# Editing a minibinder against YdaF

The starting design is a helical minibinder of 94 residues, set against the putative ribosomal N-acetyltransferase YdaF from Aneurinibacillus soli. All structures and binding outcomes here are computed, not measured.

Target: MLKETSELVGSCGYNNWIKEEGHRGEIGYDLGKEYWGQGIAAEVLEAMLDYGFTEMKLNRVEALVEPENIASIKMLKRIGFQKEGLLRDYQFVKGKFIDLEMHSLLKRDRMIQDTK

Starting binder: SLLRYVFRLFLVKTAVRRGRISPEEAKRAFREIAERAEDEMREEYGERYTRELREVFEREIRAMEAALDAEDYKGLARKVRRLLRFVVRFEEAQ

Here is the predicted structure of the unmutated complex.
């Protein structure tokens, strides 16, 4: 099956949005290597965080990442996410359960990270 | 929710600004995303809102295409953000 052009660039967004009971969202992205790389993923993630904390009025953004995805983990840390823990057998994918790491960023954490 | 489609428009806007896809590919992607969004409008909100929501998406997609034709990438980004704000407000009201 031929892919639509929009699918070739990948996807990004919020997989979950808890409004008044939590003001939080789970960010997700799947960016094709041939279209991204060289820091573009970080630019996308920063913009999504800006939209989340401003337009969507989020207080907390979550990211769930496979422990083996070292590049993603490093990028999240560089942006300011904090690792909260490992969620064992958290997702069922292609016939097996996988672990995911919970990383989070709070609105106040970005305020603390201003200028140095 | 419709937010995921607006974020896909944002991704396409970023890709074409960065030269990772052509303007022609970007326009095709904008239209593909709008078609998928309309399917979700109908499924999630029914006929009552689909015409209005589709008209807003169509208007903004045309504005994005015009900005792209003019090589106005700041304008393109503004159109995407404008649609994002509209969708956020619409879904807050639901």
């Amino acid at each position: 099956m031929l892919k639509e052009t929009s699918e070739l660039v990948g996807s990004c967004g919020y997989n979950n949005w808890i409004k008044e009971e939590g003001h939080r969202g789970e960010i997700g992205y799947d960016l094709g290597k041939e279209y991204w790389g060289q820091g573009i993923a970080a630019e996308v993630l920063e913009a999504m965080l800006d939209y989340g904390f401003t337009e969507m009025k989020l207080n907390r953004v979550e990211a769930l990442v496979e422990p083996e995805n070292i590049a993603s983990i490093k990028m999240l840390k560089r942006i300011g996410f904090q690792k909260e823990g490992l969620l064992r057998d958290y997702q069922f994918v292609k016939g097996k359960f996988i672990d995911l790491e919970m990383h989070s960023l709070l609105k106040r954490d970005r305020m603390i990270q201003d200028t140095k | 929710s419709l937010l995921r489609y607006v974020f896909r428009l944002f991704l396409v806007k970023t890709a074409v600004r960065r030269g990772r896809i052509s303007p022609e590919e970007a326009k095709r992607a904008f239209r593909e995303i709008a078609e998928r969004a309309e399917d979700e409008m109908r499924e999630e909100y029914g006929e009552r809102y689909t015409r209005e929501l589709r008209e807003v998406f169509e208007r903004e997609i045309r504005a994005m295409e015009a900005a792209l034709d003019a090589e106005d990438y700041k304008g393109l980004a503004r159109k995407v953000r404008r649609l994002l704000r509209f969708v956020v407000r619409f879904e807050e009201a639901q």

The binder's helix 1 lays F7, F10 and L11 across a largely hydrophobic surface that includes target V9, Y14, V44, A47 and M48, while binder R18 pairs with target E43. Helix 2 meets the target's N-terminal stretch, and helix 4 lies by target Y51, E55 and K57.

## Step 1

What happens with L to F at position 3 and I to L at position 33?

Result: The prediction is about level, and neither edit is kept. Either side chain at binder position 3 rests on target W17, while position 33 merely trades target S6 for T5.

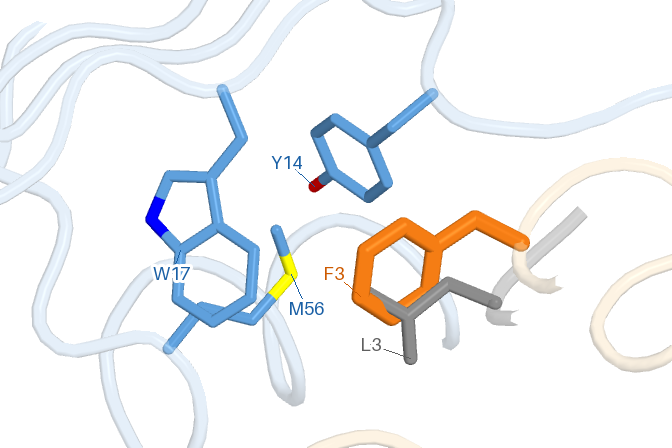
L to F at position 3 (old side chain gray, new orange), with target Y14, W17 and M56 in blue. Only one of the repeated predictions is pictured each time, with dashes for its possible hydrogen bonds; the discussion ignores those that don't recur across predictions.

## Step 2

How about T to S at position 14 and R to T at position 18?

Result: The variant comes out far behind in the prediction. Binder T14 touches target V44, and binder R18 covers target I40 and pairs with E43. Shortening both plausibly removes nonpolar contact and charge pairing, but the variant cannot be placed reliably, so its contacts are unknown.

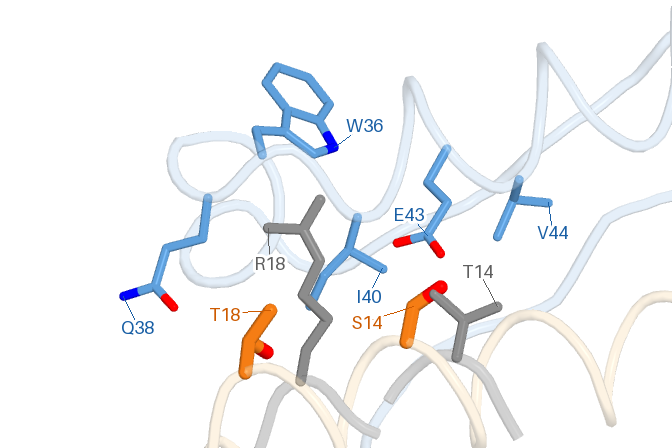
T to S at position 14 and R to T at position 18, with target I40, E43 and V44.

## Step 3

What follows from R to L at position 20, V to G at position 88 and E to L at position 92?

Result: The modelled interaction gets weaker. Binder L20 still meets target Y35 and I40, while L92 exchanges a salt bridge to target K57 for contact with W17 and E55. Binder position 88 only grazes the target either way, but glycine may loosen helix 4.

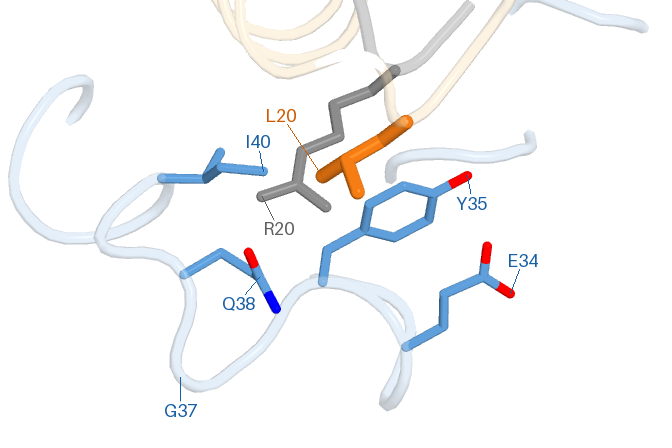
R to L at position 20, with target Y35, Q38 and I40.

## Step 4

What do R to N at position 4, T to V at position 14 and A to I at position 15 do?

Result: This variant comes out ahead in the prediction and becomes the working design. Where arginine only brushes target C12, binder N4 meets target G13 and hydrogen-bonds to the backbone of Y14. Binder V14 adds target E43 to its V44 contact, and I15 reaches target V9, Y35 and I40 instead of W36. Both the backbone bond and fuller nonpolar packing may contribute.

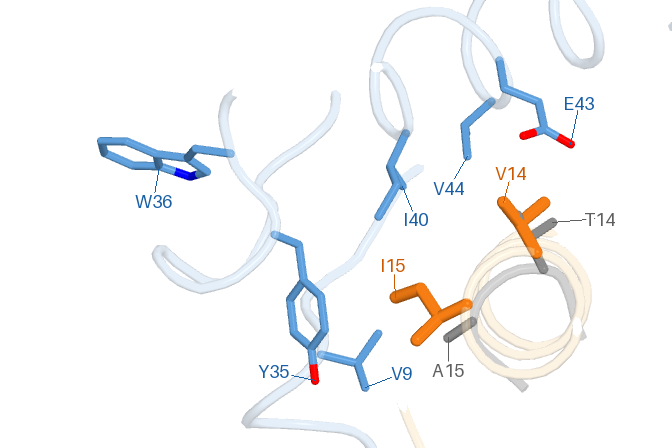
T to V at position 14 and A to I at position 15, with target V9, Y35, I40 and V44.

## Step 5

Where do L to D at position 11 and E to Q at position 32 lead?

Result: The modelled interaction gets much weaker. Binder D11 retains target V9 but loses G10, S11 and L31, and a carboxylate is probably costly in such nonpolar surroundings. Binder Q32 also lacks the glutamate's hydrogen bonds to target T5 and S6.

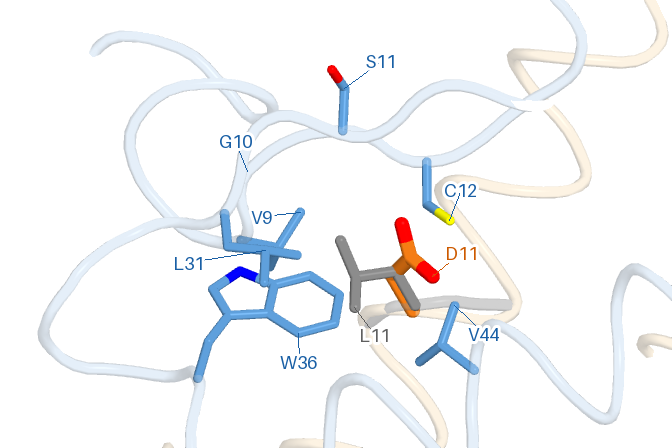
L to D at position 11, with target V9, S11 and L31.

## Step 6

What about I to V at position 15, E to K at position 25 and R to K at position 36?

Result: The prediction hardly moves, so the working design stands. Binder V15 loses target I40 but holds V9 and Y35, and position 25 remains peripheral. Binder K36 preserves the positive charge and the salt bridges to target E4 and E7.

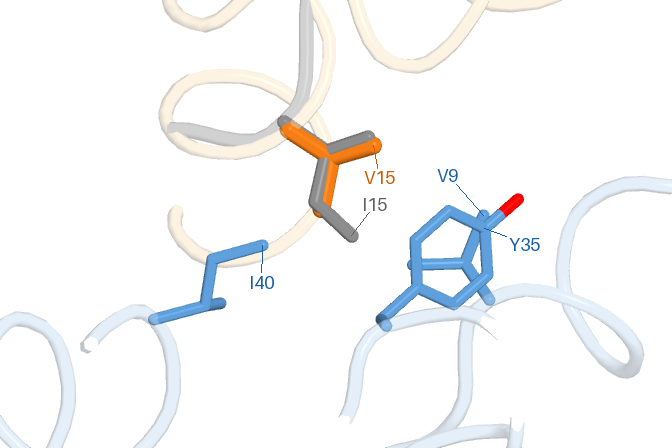
I to V at position 15, with target V9, Y35 and I40.

## Step 7

How does the design fare with R to H at position 81 and L to A at position 84?

Result: It falls behind in the prediction. Both positions still touch target Y51, and binder H81 gains hydrogen bonding to it as position 84 loses its own. Alanine's smaller surface may matter, as may the lost salt bridge between binder R85 and target E55.

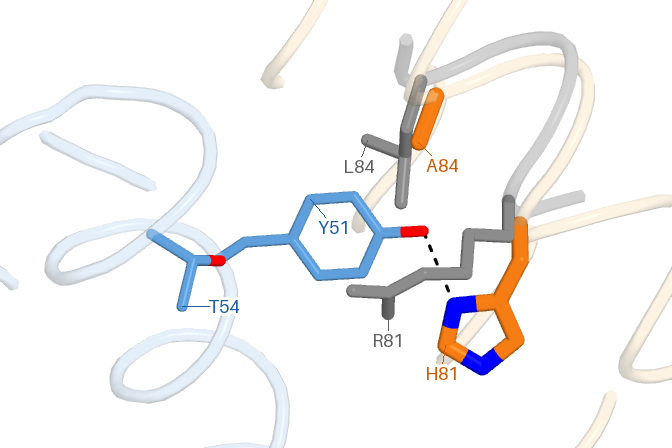
R to H at position 81 and L to A at position 84, with target Y51 and T54.

## Step 8

What comes of E to P at position 25 and R to Q at position 36?

Result: The modelled interaction is essentially unchanged, and the edits are dropped. Binder position 25 still only skims target T5. Binder Q36 replaces salt bridges to target E4 and E7 with a hydrogen bond to E4, suggesting that the charge is dispensable.

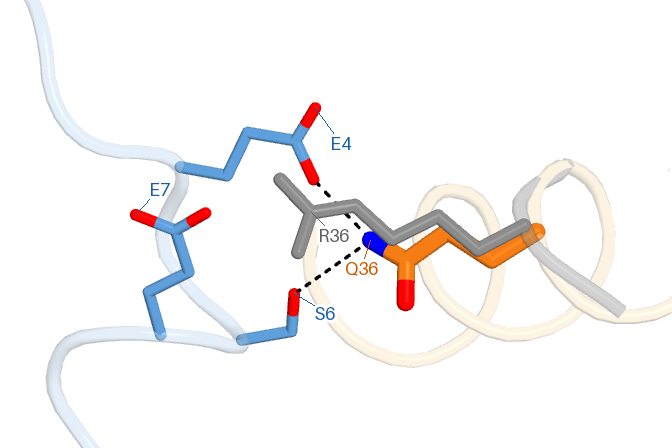
R to Q at position 36, with target E4 and E7.

## Step 9

What would you expect from L to M at position 3 and F to L at position 7?

Result: The pair comes out behind in the prediction. Binder M3 adds contact with target Y14, but L7 loses target C12 and Y51. Leucine probably cannot span this broad patch as the aromatic ring does.

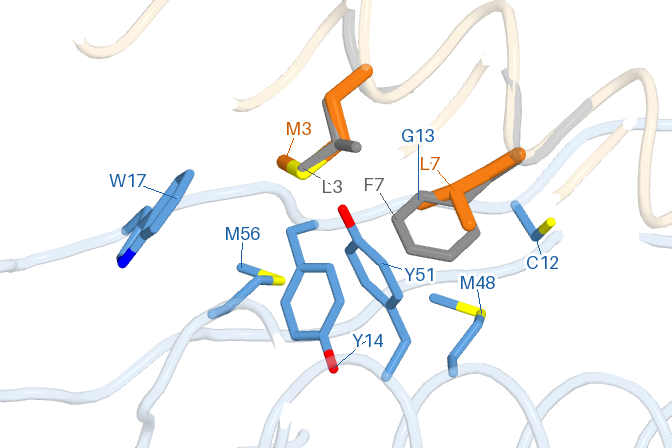
F to L at position 7 and L to M at position 3, with target Y14, W17, M48 and Y51.

## Step 10

And N to S at position 4 with E to I at position 32?

Result: The modelled interaction weakens. The shorter binder S4 loses the bond to the target's Y14 backbone. Binder I32 touches target L2, but its side chain cannot hydrogen-bond to target T5 and S6 as glutamate does. Either loss could be responsible.

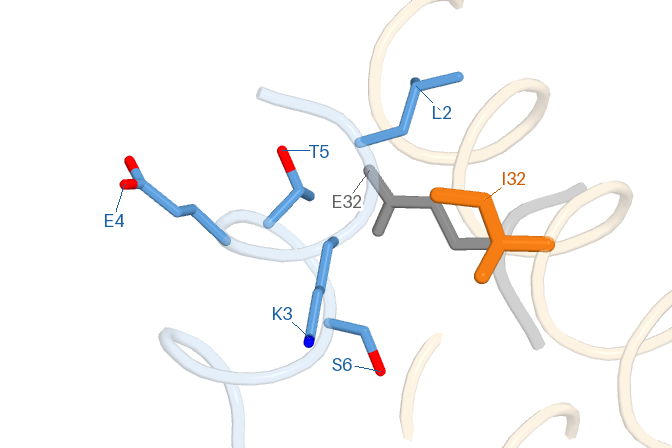
E to I at position 32, with target L2, T5 and S6.

## Step 11

What is the effect of L to I at position 3 and R to Q at positions 8 and 20?

Result: The prediction is roughly a tie, leaving the working design in place. Binder I3 keeps target W17, though not M56. Binder Q8 still bonds to the target's S6 backbone and Q20 to target Q38, so glutamine seems able to supply the hydrogen bonds without arginine's charge.

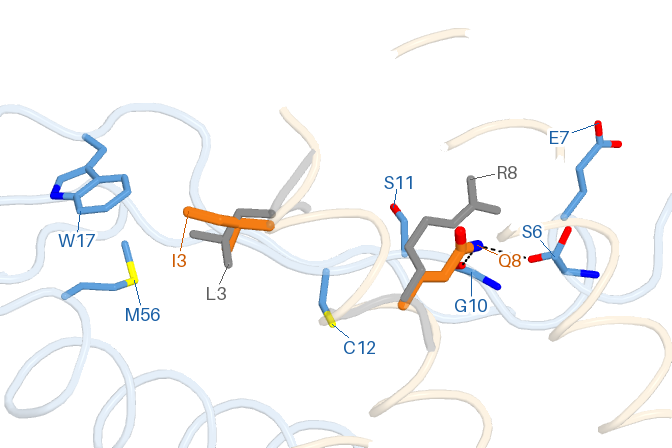
R to Q at position 8 and L to I at position 3, with target S6, G10 and W17.

## Step 12

How do L to F at position 3, N to V at position 4 and I to F at position 15 play out?

Result: They put the design far behind in the prediction. Binder V4 loses the bond to target Y14 and has no consistent partner. Binder F15 meets the same target residues as isoleucine, though its bulk may shift the helix. Binder F3 keeps target W17, loses M56 and is tolerated in step 1, making it a less likely cause.

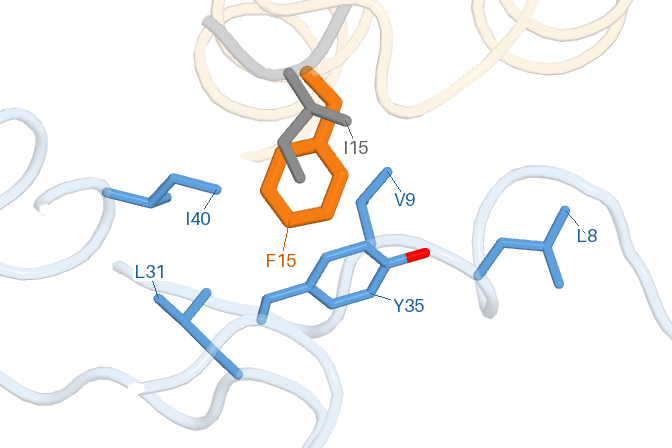
I to F at position 15, with target V9, Y35 and I40.

## Step 13

What happens with F to V at position 7, R to Y at position 8 and E to Y at position 32?

Result: A much weaker modelled interaction follows. Binder V7 no longer reaches target Y14 or Y51, and Y8 loses the bond to target S6. Binder Y32 leaves target E4, T5 and S6 for M1 and L2. The aromatic and polar losses probably add up.

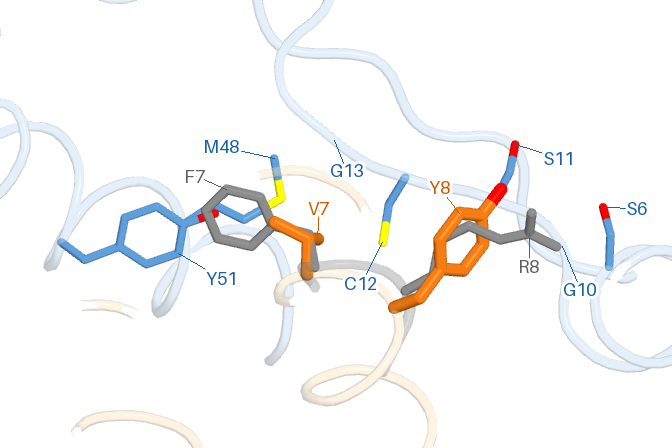
F to V at position 7 and R to Y at position 8, with target S6, S11, M48 and Y51.

## Step 14

What about L to V at position 11 and R to K at position 81?

Result: The variant lands behind in the prediction. Binder K81 stays against target Y51, while V11 trades target G10 and S11 for C12 and V44. The contacts give no clear explanation, though the shorter, beta-branched valine may seat helix 1 less well.

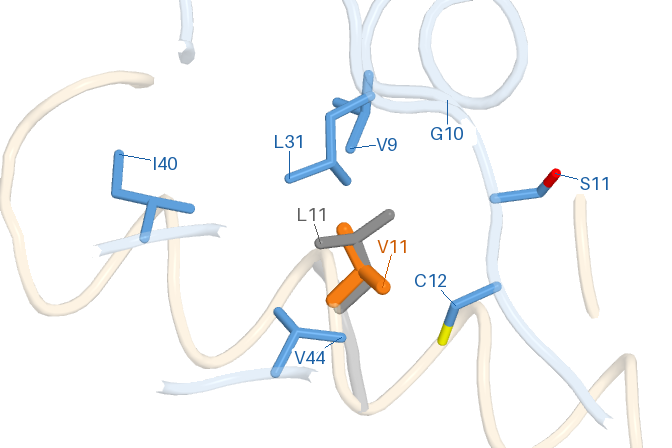
L to V at position 11, with target V9, C12, L31 and V44.

## Step 15

Where do F to Y at position 10 and E to L at position 92 take the design?

Result: The modelled interaction gets stronger, and both edits enter the working design. Binder Y10 keeps target A47 but loses V44. Binder L92 settles against target W17, which glutamate only grazes. Leucine on an indole ring is a plausible gain, although the same edit belongs to the losing combination in step 3.

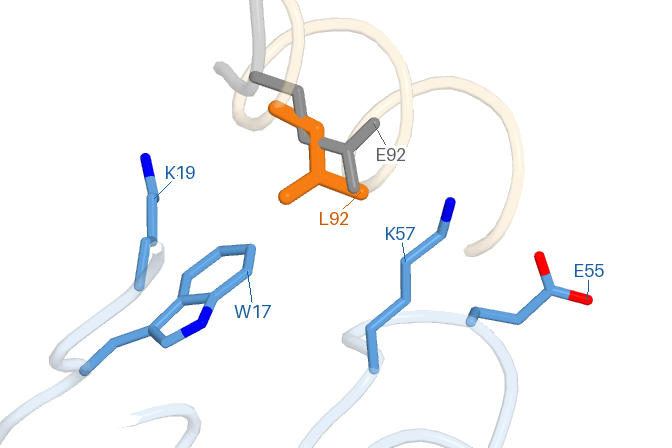
E to L at position 92, with target W17, K19, E55 and K57.

## Step 16

What follows from R to H at position 8 and L to V at position 84?

Result: The variant moves ahead in the prediction and becomes the working design. Binder H8 bonds to the target backbone at C12 instead of S6 and G10, and adds contact with target L2. Binder V84 keeps target Y51. The compact histidine may fit better beside the strand, but neither edit is tested alone.

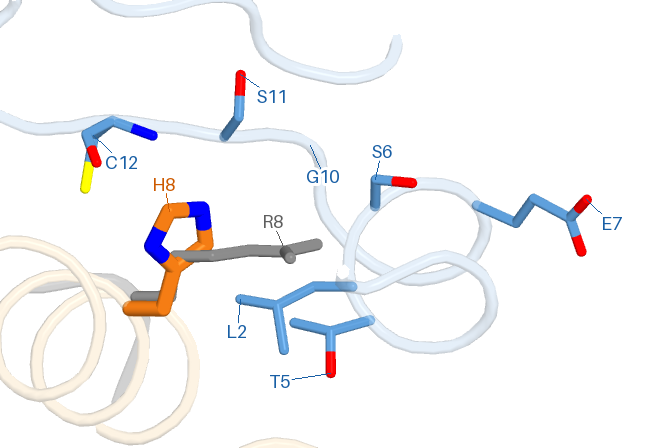
R to H at position 8, with target L2, S6, S11 and C12.

## What this target wants

The best design carries the edits of steps 4, 15 and 16 and comes out far ahead of the start in the prediction, with a confidently modelled interface.

Final binder: SLLNYVFHLYLVKVIVRRGRISPEEAKRAFREIAERAEDEMREEYGERYTRELREVFEREIRAMEAALDAEDYKGLARKVRRLVRFVVRFELAQ

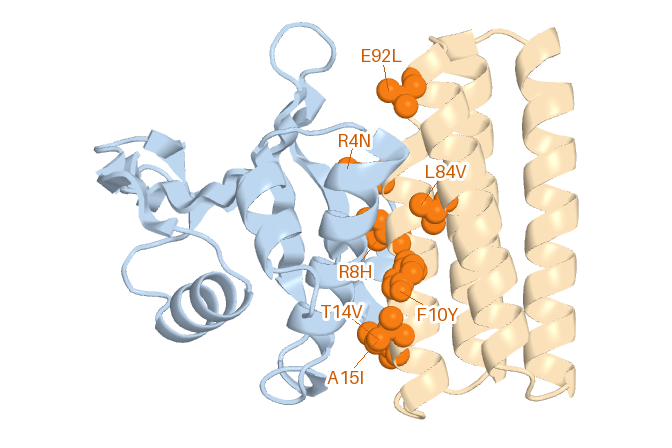
The final complex, with the target pale blue, the binder pale orange and side chains that differ from the start as orange spheres.

The predictions favor a nonpolar face on binder helix 1: phenylalanine at position 7 against target Y14, M48 and Y51, tyrosine at 10 over target A47, leucine at 11 by target V9 and L31, and modest aliphatic side chains at 14 and 15. On helix 4, they favor valine at 84 against target Y51 and leucine at 92 against target W17.

Around that core, they favor side chains that bond to the target's backbone: binder N4, H8, R18 and E32, the last despite the like charge of nearby target E4. Binder positions 3, 25, 33 and 36 appear more forgiving.

Because the edits come in groups, individual blame is an inference. Still, the predictions argue against shrinking binder positions 7 or 11, placing a negative charge at 11, shortening 14 and 18 together, putting a ring at 15, trimming helix 4 residues to alanine or glycine, and giving up the hydrogen bonds of N4 and E32.